Recognition of RusA by a designed minibinder

A leucine on a strand of the endodeoxyribonuclease RusA lay at the centre of the site addressed by a 71-residue minibinder. Its backbone paired with a strand of the binder, and its side chain lay among the binder's hydrophobic residues. All structures and outcomes described here were computed, and none was measured.

The target sequence was: MISFTVYGEPVAQGRPRATTVNGMTRLYDPKKSRDFKQYVKLAASDYRPAKLLEGPLELSVKVYKSTLKSFSKKKAAEAEQGLLRPSKKPDVDNYIKGIKDGLNKVIWHDDSQIVDLHVSKFYSQKPRIEIQVKPLSQEEEQLCLLLISKD

The starting binder was: SEEELMERILDLAESFFDFLDENGLELLDAYAFPIGYDFIIIALVKEGNVYKFYKAYIDENGNEHFEEIKQ

Co-folded model of the target and the binder:
Amino acid sequence: MISFTVYGEPVAQGRPRATTVNGMTRLYDPKKSRDFKQYVKLAASDYRPAKLLEGPLELSVKVYKSTLKSFSKKKAAEAEQGLLRPSKKPDVDNYIKGIKDGLNKVIWHDDSQIVDLHVSKFYSQKPRIEIQVKPLSQEEEQLCLLLISKD
Amino acid sequence: SEEELMERILDLAESFFDFLDENGLELLDAYAFPIGYDFIIIALVKEGNVYKFYKAYIDENGNEHFEEIKQ
């Protein structure tokens, strides 16, 4: 199992934007989305397996958004315990879209390998994304254990 | 309307950009061009050290196509 944390405020994948350049419609990925995907990719590169993971995978992701400034100390403590959860946009599927893009071709070969996906949204005073990639085949799990044990 | 056309362009662009990311193609630039009553998206991409062009369009049956422009 490969496990790591990407620190900083999580950014969900935004919709493409359009602008006019010399009478033409130019399309682009929003800067925040593009930058965050590159940041995830960079962070994941420190945990790149010697051989990209093959076979079926379980991906588990916990998204920790910053607590709001309007939260009292009591409310922020309850949020930290997971008793108060973010229930407004951005949606969890937009967060996972950017994370998968950052991990693809770094940890695994193709997103189709993900057969089990778990994504949760939380608040925290320490915004971050916690990522776990678990091979569901015995051979790939053993390769991950060898990487963790590092001689 | 222009608004409806723009929404269709942005919807296709969303799918197209996902396709590029999934295939390890770095998006460098993209433009939408009118073609008949519809549109096409052309993207300049980089795969490793190689520059390529891809196109995205919707066929008569409503199916999305993402194809490399060869030569």

That leucine was L27. The binder's first strand ran beside target residues M24 to L27, while its first helix passed over the target's R15 and P16 and reached K37, K97 and D101. Each variant was made from the best design so far, the incumbent, and compared with it.

The edit D29L replaced an aspartate on the binder's first strand that formed a salt bridge with the target's R26. The variant scored far below the starting design. It could not be placed on the target with confidence, so its contacts were unknown. Leucine is close to aspartate in size but cannot pair with an arginine, and the lost charge may have helped to hold the strands together.

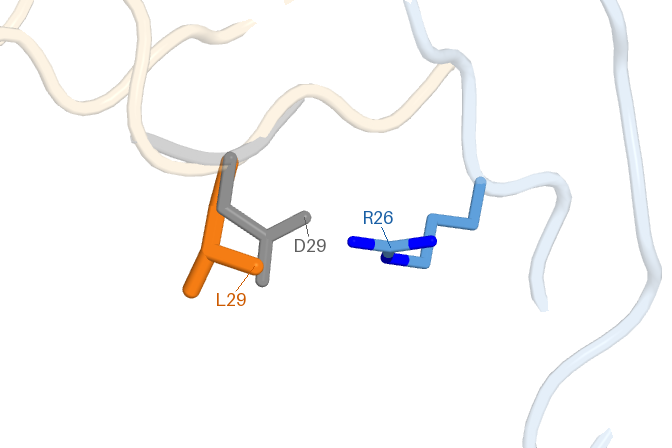
D29L laid onto the earlier design's pose beside target R26, with the old side chain gray, the new one orange and the target residue blue. These views use one predicted model apiece and draw its polar contacts as dashes; the discussion ignores those that don't recur across predictions.

In E7K+A32I, the binder's E7 had formed a salt bridge and a backbone hydrogen bond with the target's R15, and its A32 had paired with the backbone of the target's T25 and rested against that residue. The result was a predicted loss. I32 kept those contacts and also reached L27, but K7 found no lasting partner. The binder's L10 left R15, and its E22 lost a hydrogen bond to the target's N104. A lysine facing an arginine was a plausible cost, although the bulkier I32 could also have been responsible.

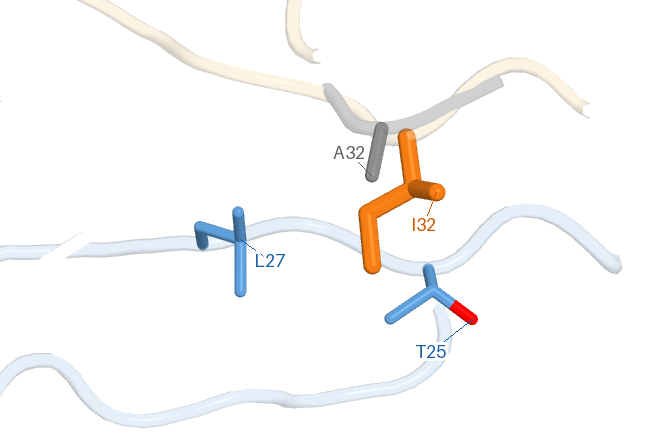
A32I with target residues T25 and L27.

D21K reversed the charge of a binder helix residue in mixed surroundings: D21 formed a salt bridge with the target's K37 but also lay against the target's acidic D101. This variant underperformed in silico. K21 made a hydrogen bond to the target's Q13 and a salt bridge to the target's D29, yet sat close to K37, apparently exchanging one repulsion for another. Elsewhere, the binder's E14, F17 and E22 lost their respective contacts with the target's K97, D29 and N104.

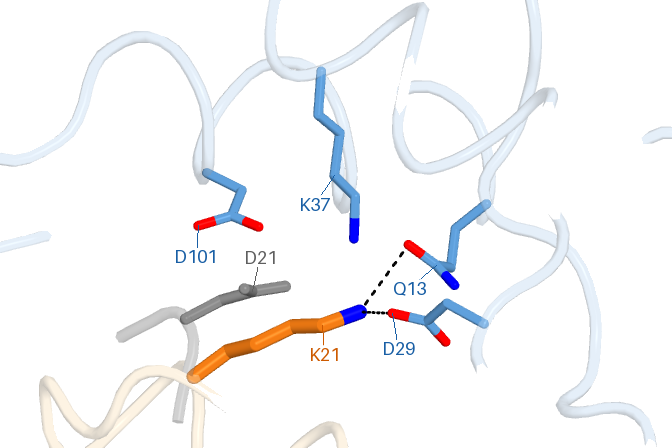
D21K with target residues Q13, D29, K37 and D101.

L10E+Y31F altered the binder leucine that leaned on the target's R15 and the binder tyrosine that covered the target's M24 and R26. A large predicted loss followed. F31 kept the tyrosine's partners, and E10 looked well supplied, with salt bridges to the target's R15 and R17, packing from P16 to A18, and a hydrogen bond to the A18 backbone. Other contacts shifted, however. Some were gained, but the binder's E7 and E14 lost their salt bridges and its F17 left the target's Y28. The new pairings may have come at the expense of the overall fit, though neither edit was tested alone.

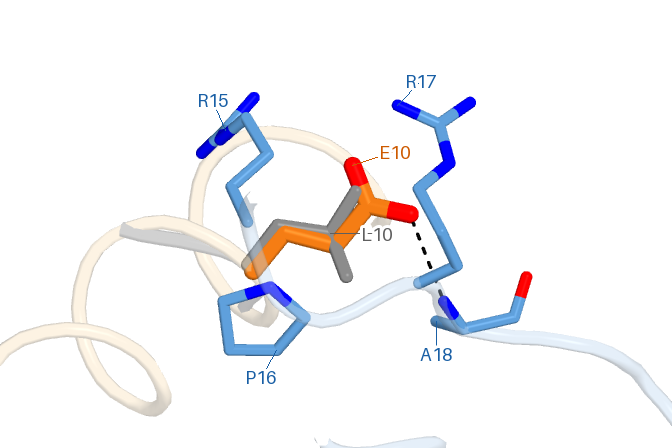
L10E with target residues R15, P16, R17 and A18, the old binder laid onto the new pose.

E7K+L10R placed basic residues where the binder had met the target's R15 with a salt bridge and with leucine packing. It was predicted to bind much more weakly. K7 only grazed R15, and R10, despite backbone hydrogen bonds involving R15 and P16, brought its own positive charge close to that arginine. Farther along the helix, the salt bridges to the target's K97 and K37 disappeared. Repulsion near R15 may have displaced the helix.

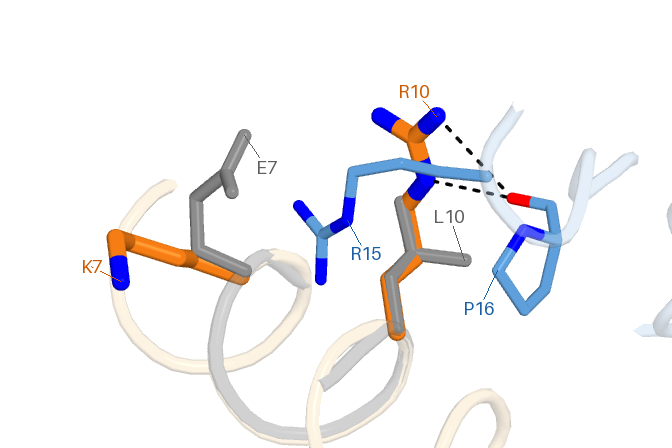
E7K+L10R with target residues R15 and P16, the old binder laid onto the new pose.

F17Y added a hydroxyl to the binder ring that nestled among the target's P16, L27, Y28 and D29. The variant underperformed by a wide margin in silico. Of those partners Y17 retained only P16, and the binder's E22 lost its bond to N104. A hydroxyl needs both room and a hydrogen-bonding partner, and this niche probably could not accommodate it without unseating the ring.

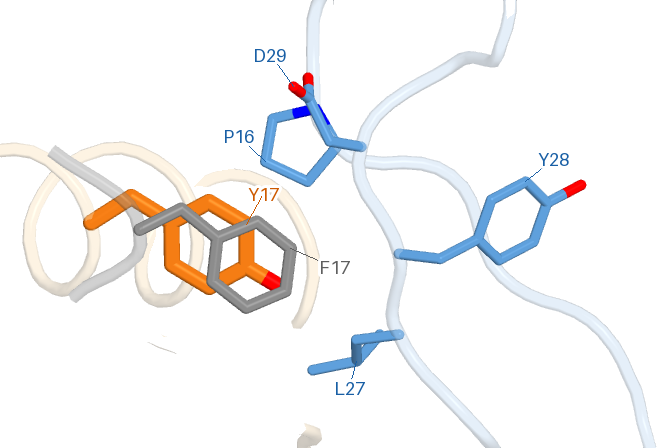
F17Y with target residues P16, L27, Y28 and D29.

E7W+A13W introduced tryptophan at the binder glutamate paired with the target's R15 and at the small binder alanine resting on the target's P16. Together the edits were expected to hurt greatly. No reliable arrangement of the complex emerged, so there were no contacts to interpret. A tryptophan at position 13 may have been too large for the gap between helix and target, but its effect could not be separated from that of E7W.

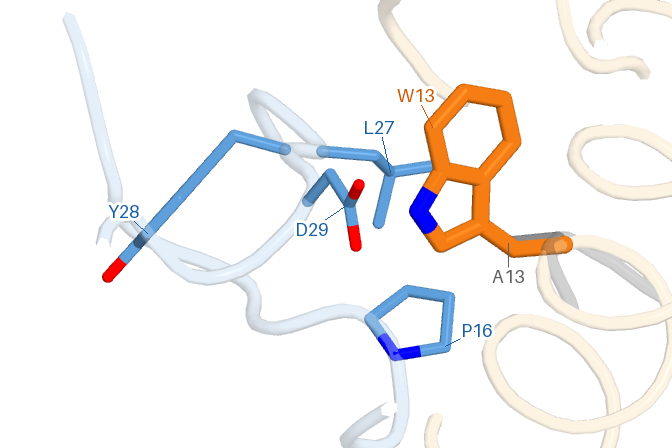
A13W laid onto the earlier design's pose, with target residues P16, L27, Y28 and D29.

D21R changed the binder aspartate that paired with the target's K37 and lay against its D101. This variant outperformed the starting design in silico and became the incumbent, so D21R was carried forward. R21 packed against the target's Q13 and D101 and formed a salt bridge with the target's D29, while the binder's D18 gained packing on K97. Charge alone could not explain the gain, since lysine had fared worse than aspartate. Arginine probably benefited from keeping contact with D101 without lysine's close approach to K37. The binder's E14 and E22 lost the same contacts in both variants, so those losses did not account for the difference.

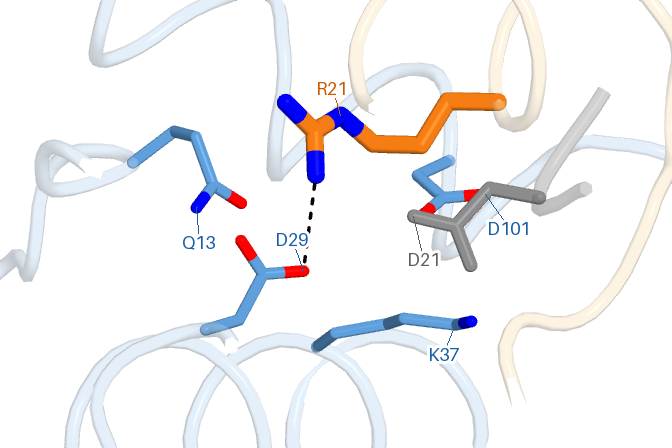
D21R with target residues Q13, D29, K37 and D101.

M6I+L10M exchanged hydrophobic residues on the binder helix, where M6 now touched the target's A18 and L10 its R15. The pair scored below the incumbent. I6 had no consistent contact, and M10 left R15 for the target's P16, R17, A18 and L27, which the binder's A13 also reached. Broader packing thus brought no predicted benefit, and the contacts did not reveal which edit was at fault.

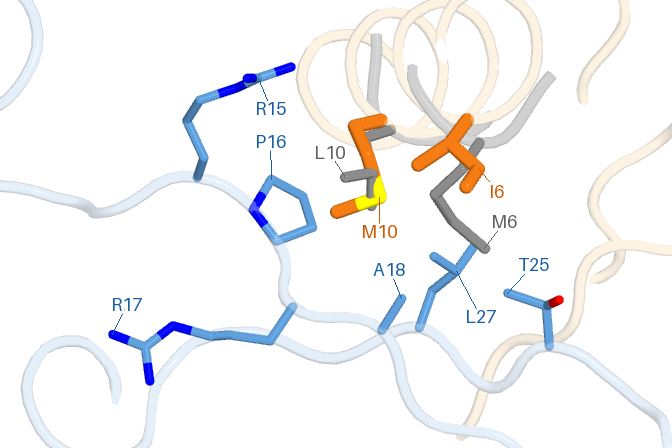
M6I+L10M with target residues R15, P16, R17, A18, T25 and L27.

D18T removed the binder carboxylate that lay against the target's K97 and formed a salt bridge with it. The predicted loss was large. T18 made only marginal contact with the lysine, and the other contacts were unchanged. This suggested that the charge pair mattered, although threonine's branched side chain is also a modest helix former.

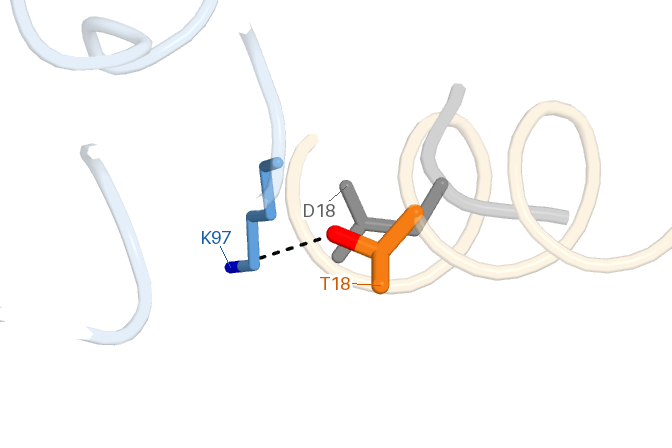
D18T with target residue K97.

E7Q substituted a neutral amide for the binder glutamate paired with the target's R15. The variant scored about level with the incumbent and was not adopted. Q7 scarcely reached R15, and the binder's M6 and L10 lost their packing, but its E14 settled against R15 and its A13 against L27. The salt bridge from position 7 appeared dispensable, perhaps because the neighbouring contacts could adjust.

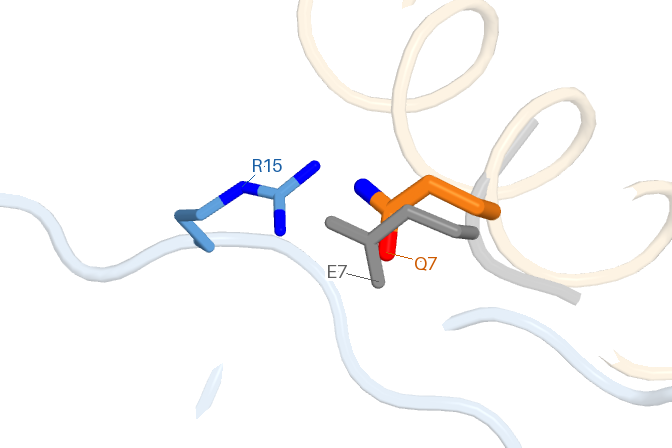
E7Q with target residue R15.

D11N neutralized another binder acid that formed a salt bridge with the target's R15. Predicted binding was essentially unchanged, and the incumbent stayed. N11 held the arginine through a hydrogen bond, which seemed an adequate substitute while the binder's E7 still supplied a negative charge.

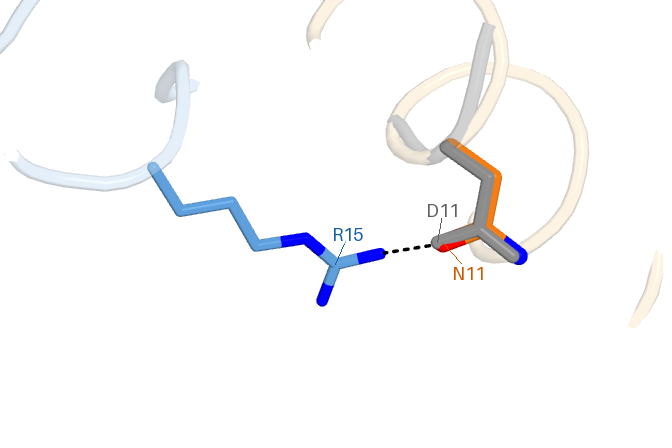
D11N with target residue R15.

R21E put an acid in place of the binder arginine that touched the target's Q13 and D101 and paired with the target's D29. The edit was expected to hurt. E21 lost Q13 and D29 and remained against D101, carboxylate beside carboxylate. It probably restored the repulsion faced by the original aspartate.

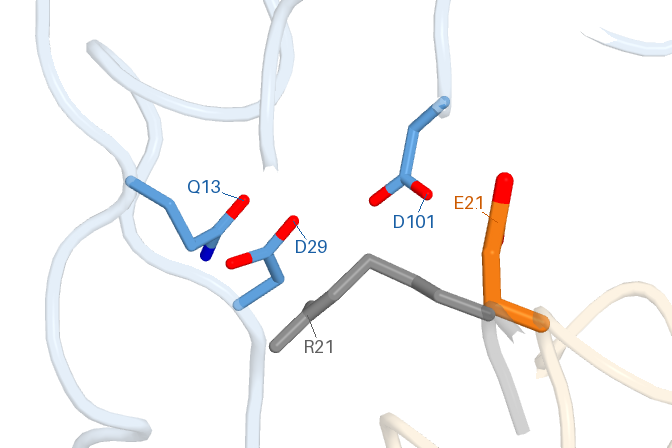
R21E with target residues Q13, D29 and D101.

I9L+R21M changed the binder isoleucine that touched the target's L27, together with the arginine that contacted the target's Q13, D29 and D101. The variant was predicted to bind more tightly, and both edits passed into the new incumbent. L9 still lay on L27, now joined by the binder's A13, while its F17 lost contact with the target's D29. M21 gave up the salt bridge but packed against Q13, K37 and D101. A flexible, uncharged chain can lie between opposite charges without repelling either, which may explain the gain, although the share due to I9L was unknown.

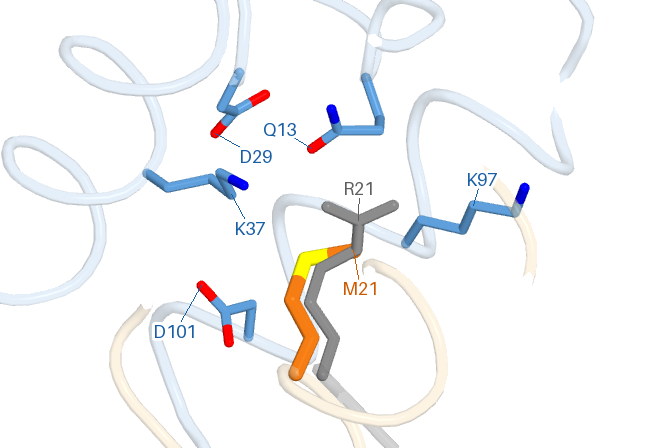
R21M with target residues Q13, D29, K37, K97 and D101.

M21R+Y31Q replaced the binder methionine lying among the target's Q13, K37 and D101, and the binder tyrosine covering the target's M24 and R26. In silico, it underperformed the incumbent. R21 recovered its earlier contacts, whereas Q31 only brushed M24, T25 and R26. Loss of the broad aromatic surface was a likely cost, but the removal of methionine may also have contributed.

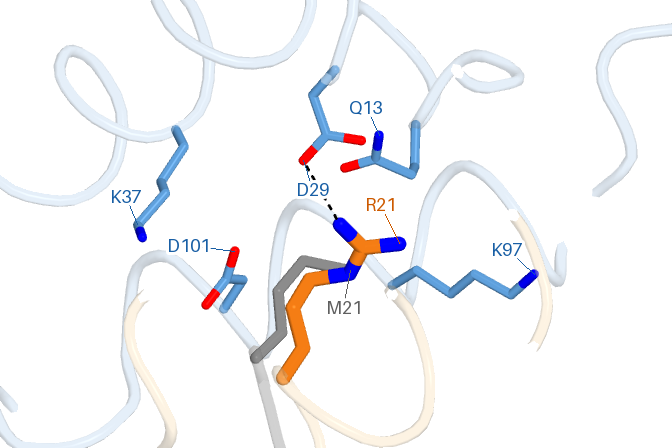
M21R with target residues Q13, D29, K37, K97 and D101.

L9Y installed an aromatic ring at the binder leucine beside the target's L27. It scored far below the incumbent. Y9 lay against the target's T25 instead, as did the binder's M6. The binder's A13 lost L27, and its E7 backbone bond and L10 packing at R15 disappeared. The ring was probably too large for the space beside L27 and disturbed the seating of the helix.

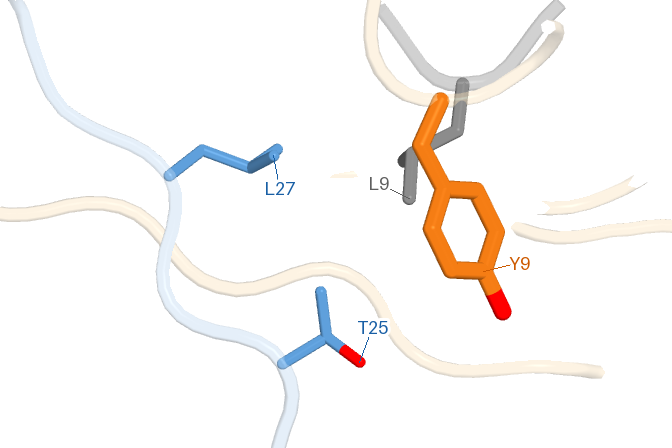
L9Y with target residues T25 and L27.

The best design overall was the I9L+R21M variant, which differed from the start by I9L+D21M. It scored far above the starting design, and its interface was predicted with confidence.

Its sequence was: SEEELMERLLDLAESFFDFLMENGLELLDAYAFPIGYDFIIIALVKEGNVYKFYKAYIDENGNEHFEEIKQ

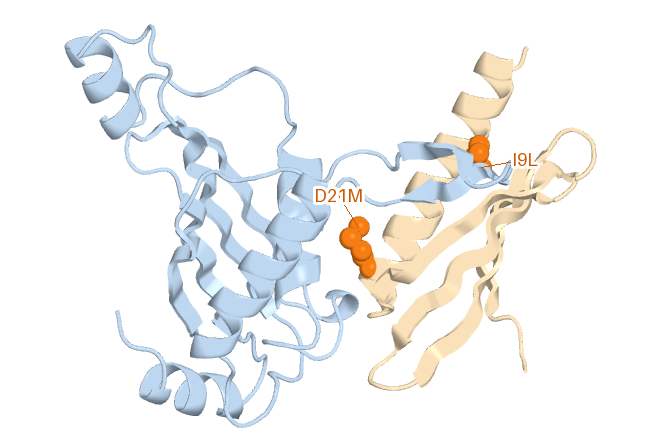
The whole final complex, with the target pale blue, the binder pale orange and the side chains changed by I9L+D21M as orange spheres.

The predictions favored a binder that surrounded the target's L27 and P16 with closely fitted nonpolar side chains: leucine or isoleucine at position 9, alanine at 13, phenylalanine at 17 and isoleucine at 41. Tyrosine at 9 or 17 was strongly disfavored, as was the tryptophan pair at 7 and 13. Along the binder strand, they favored backbone pairing through A30 and A32, an aspartate at 29 facing the target's R26 and, less certainly, a tyrosine at 31 over M24 and R26.

Among the charged contacts, the predictions favored keeping the binder's D18 against the target's K97. Near the target's R15, either binder acid, E7 or D11, could singly become an amide, whereas variants that put a positive charge there or replaced the binder's L10 all lost ground, though always as paired edits. At binder position 21 they favored a long side chain able to pack against the target's Q13 and D101, either arginine or, best of all in combination with L9, methionine. The residues to avoid there were the acids and lysine, each of which met a like charge on the target.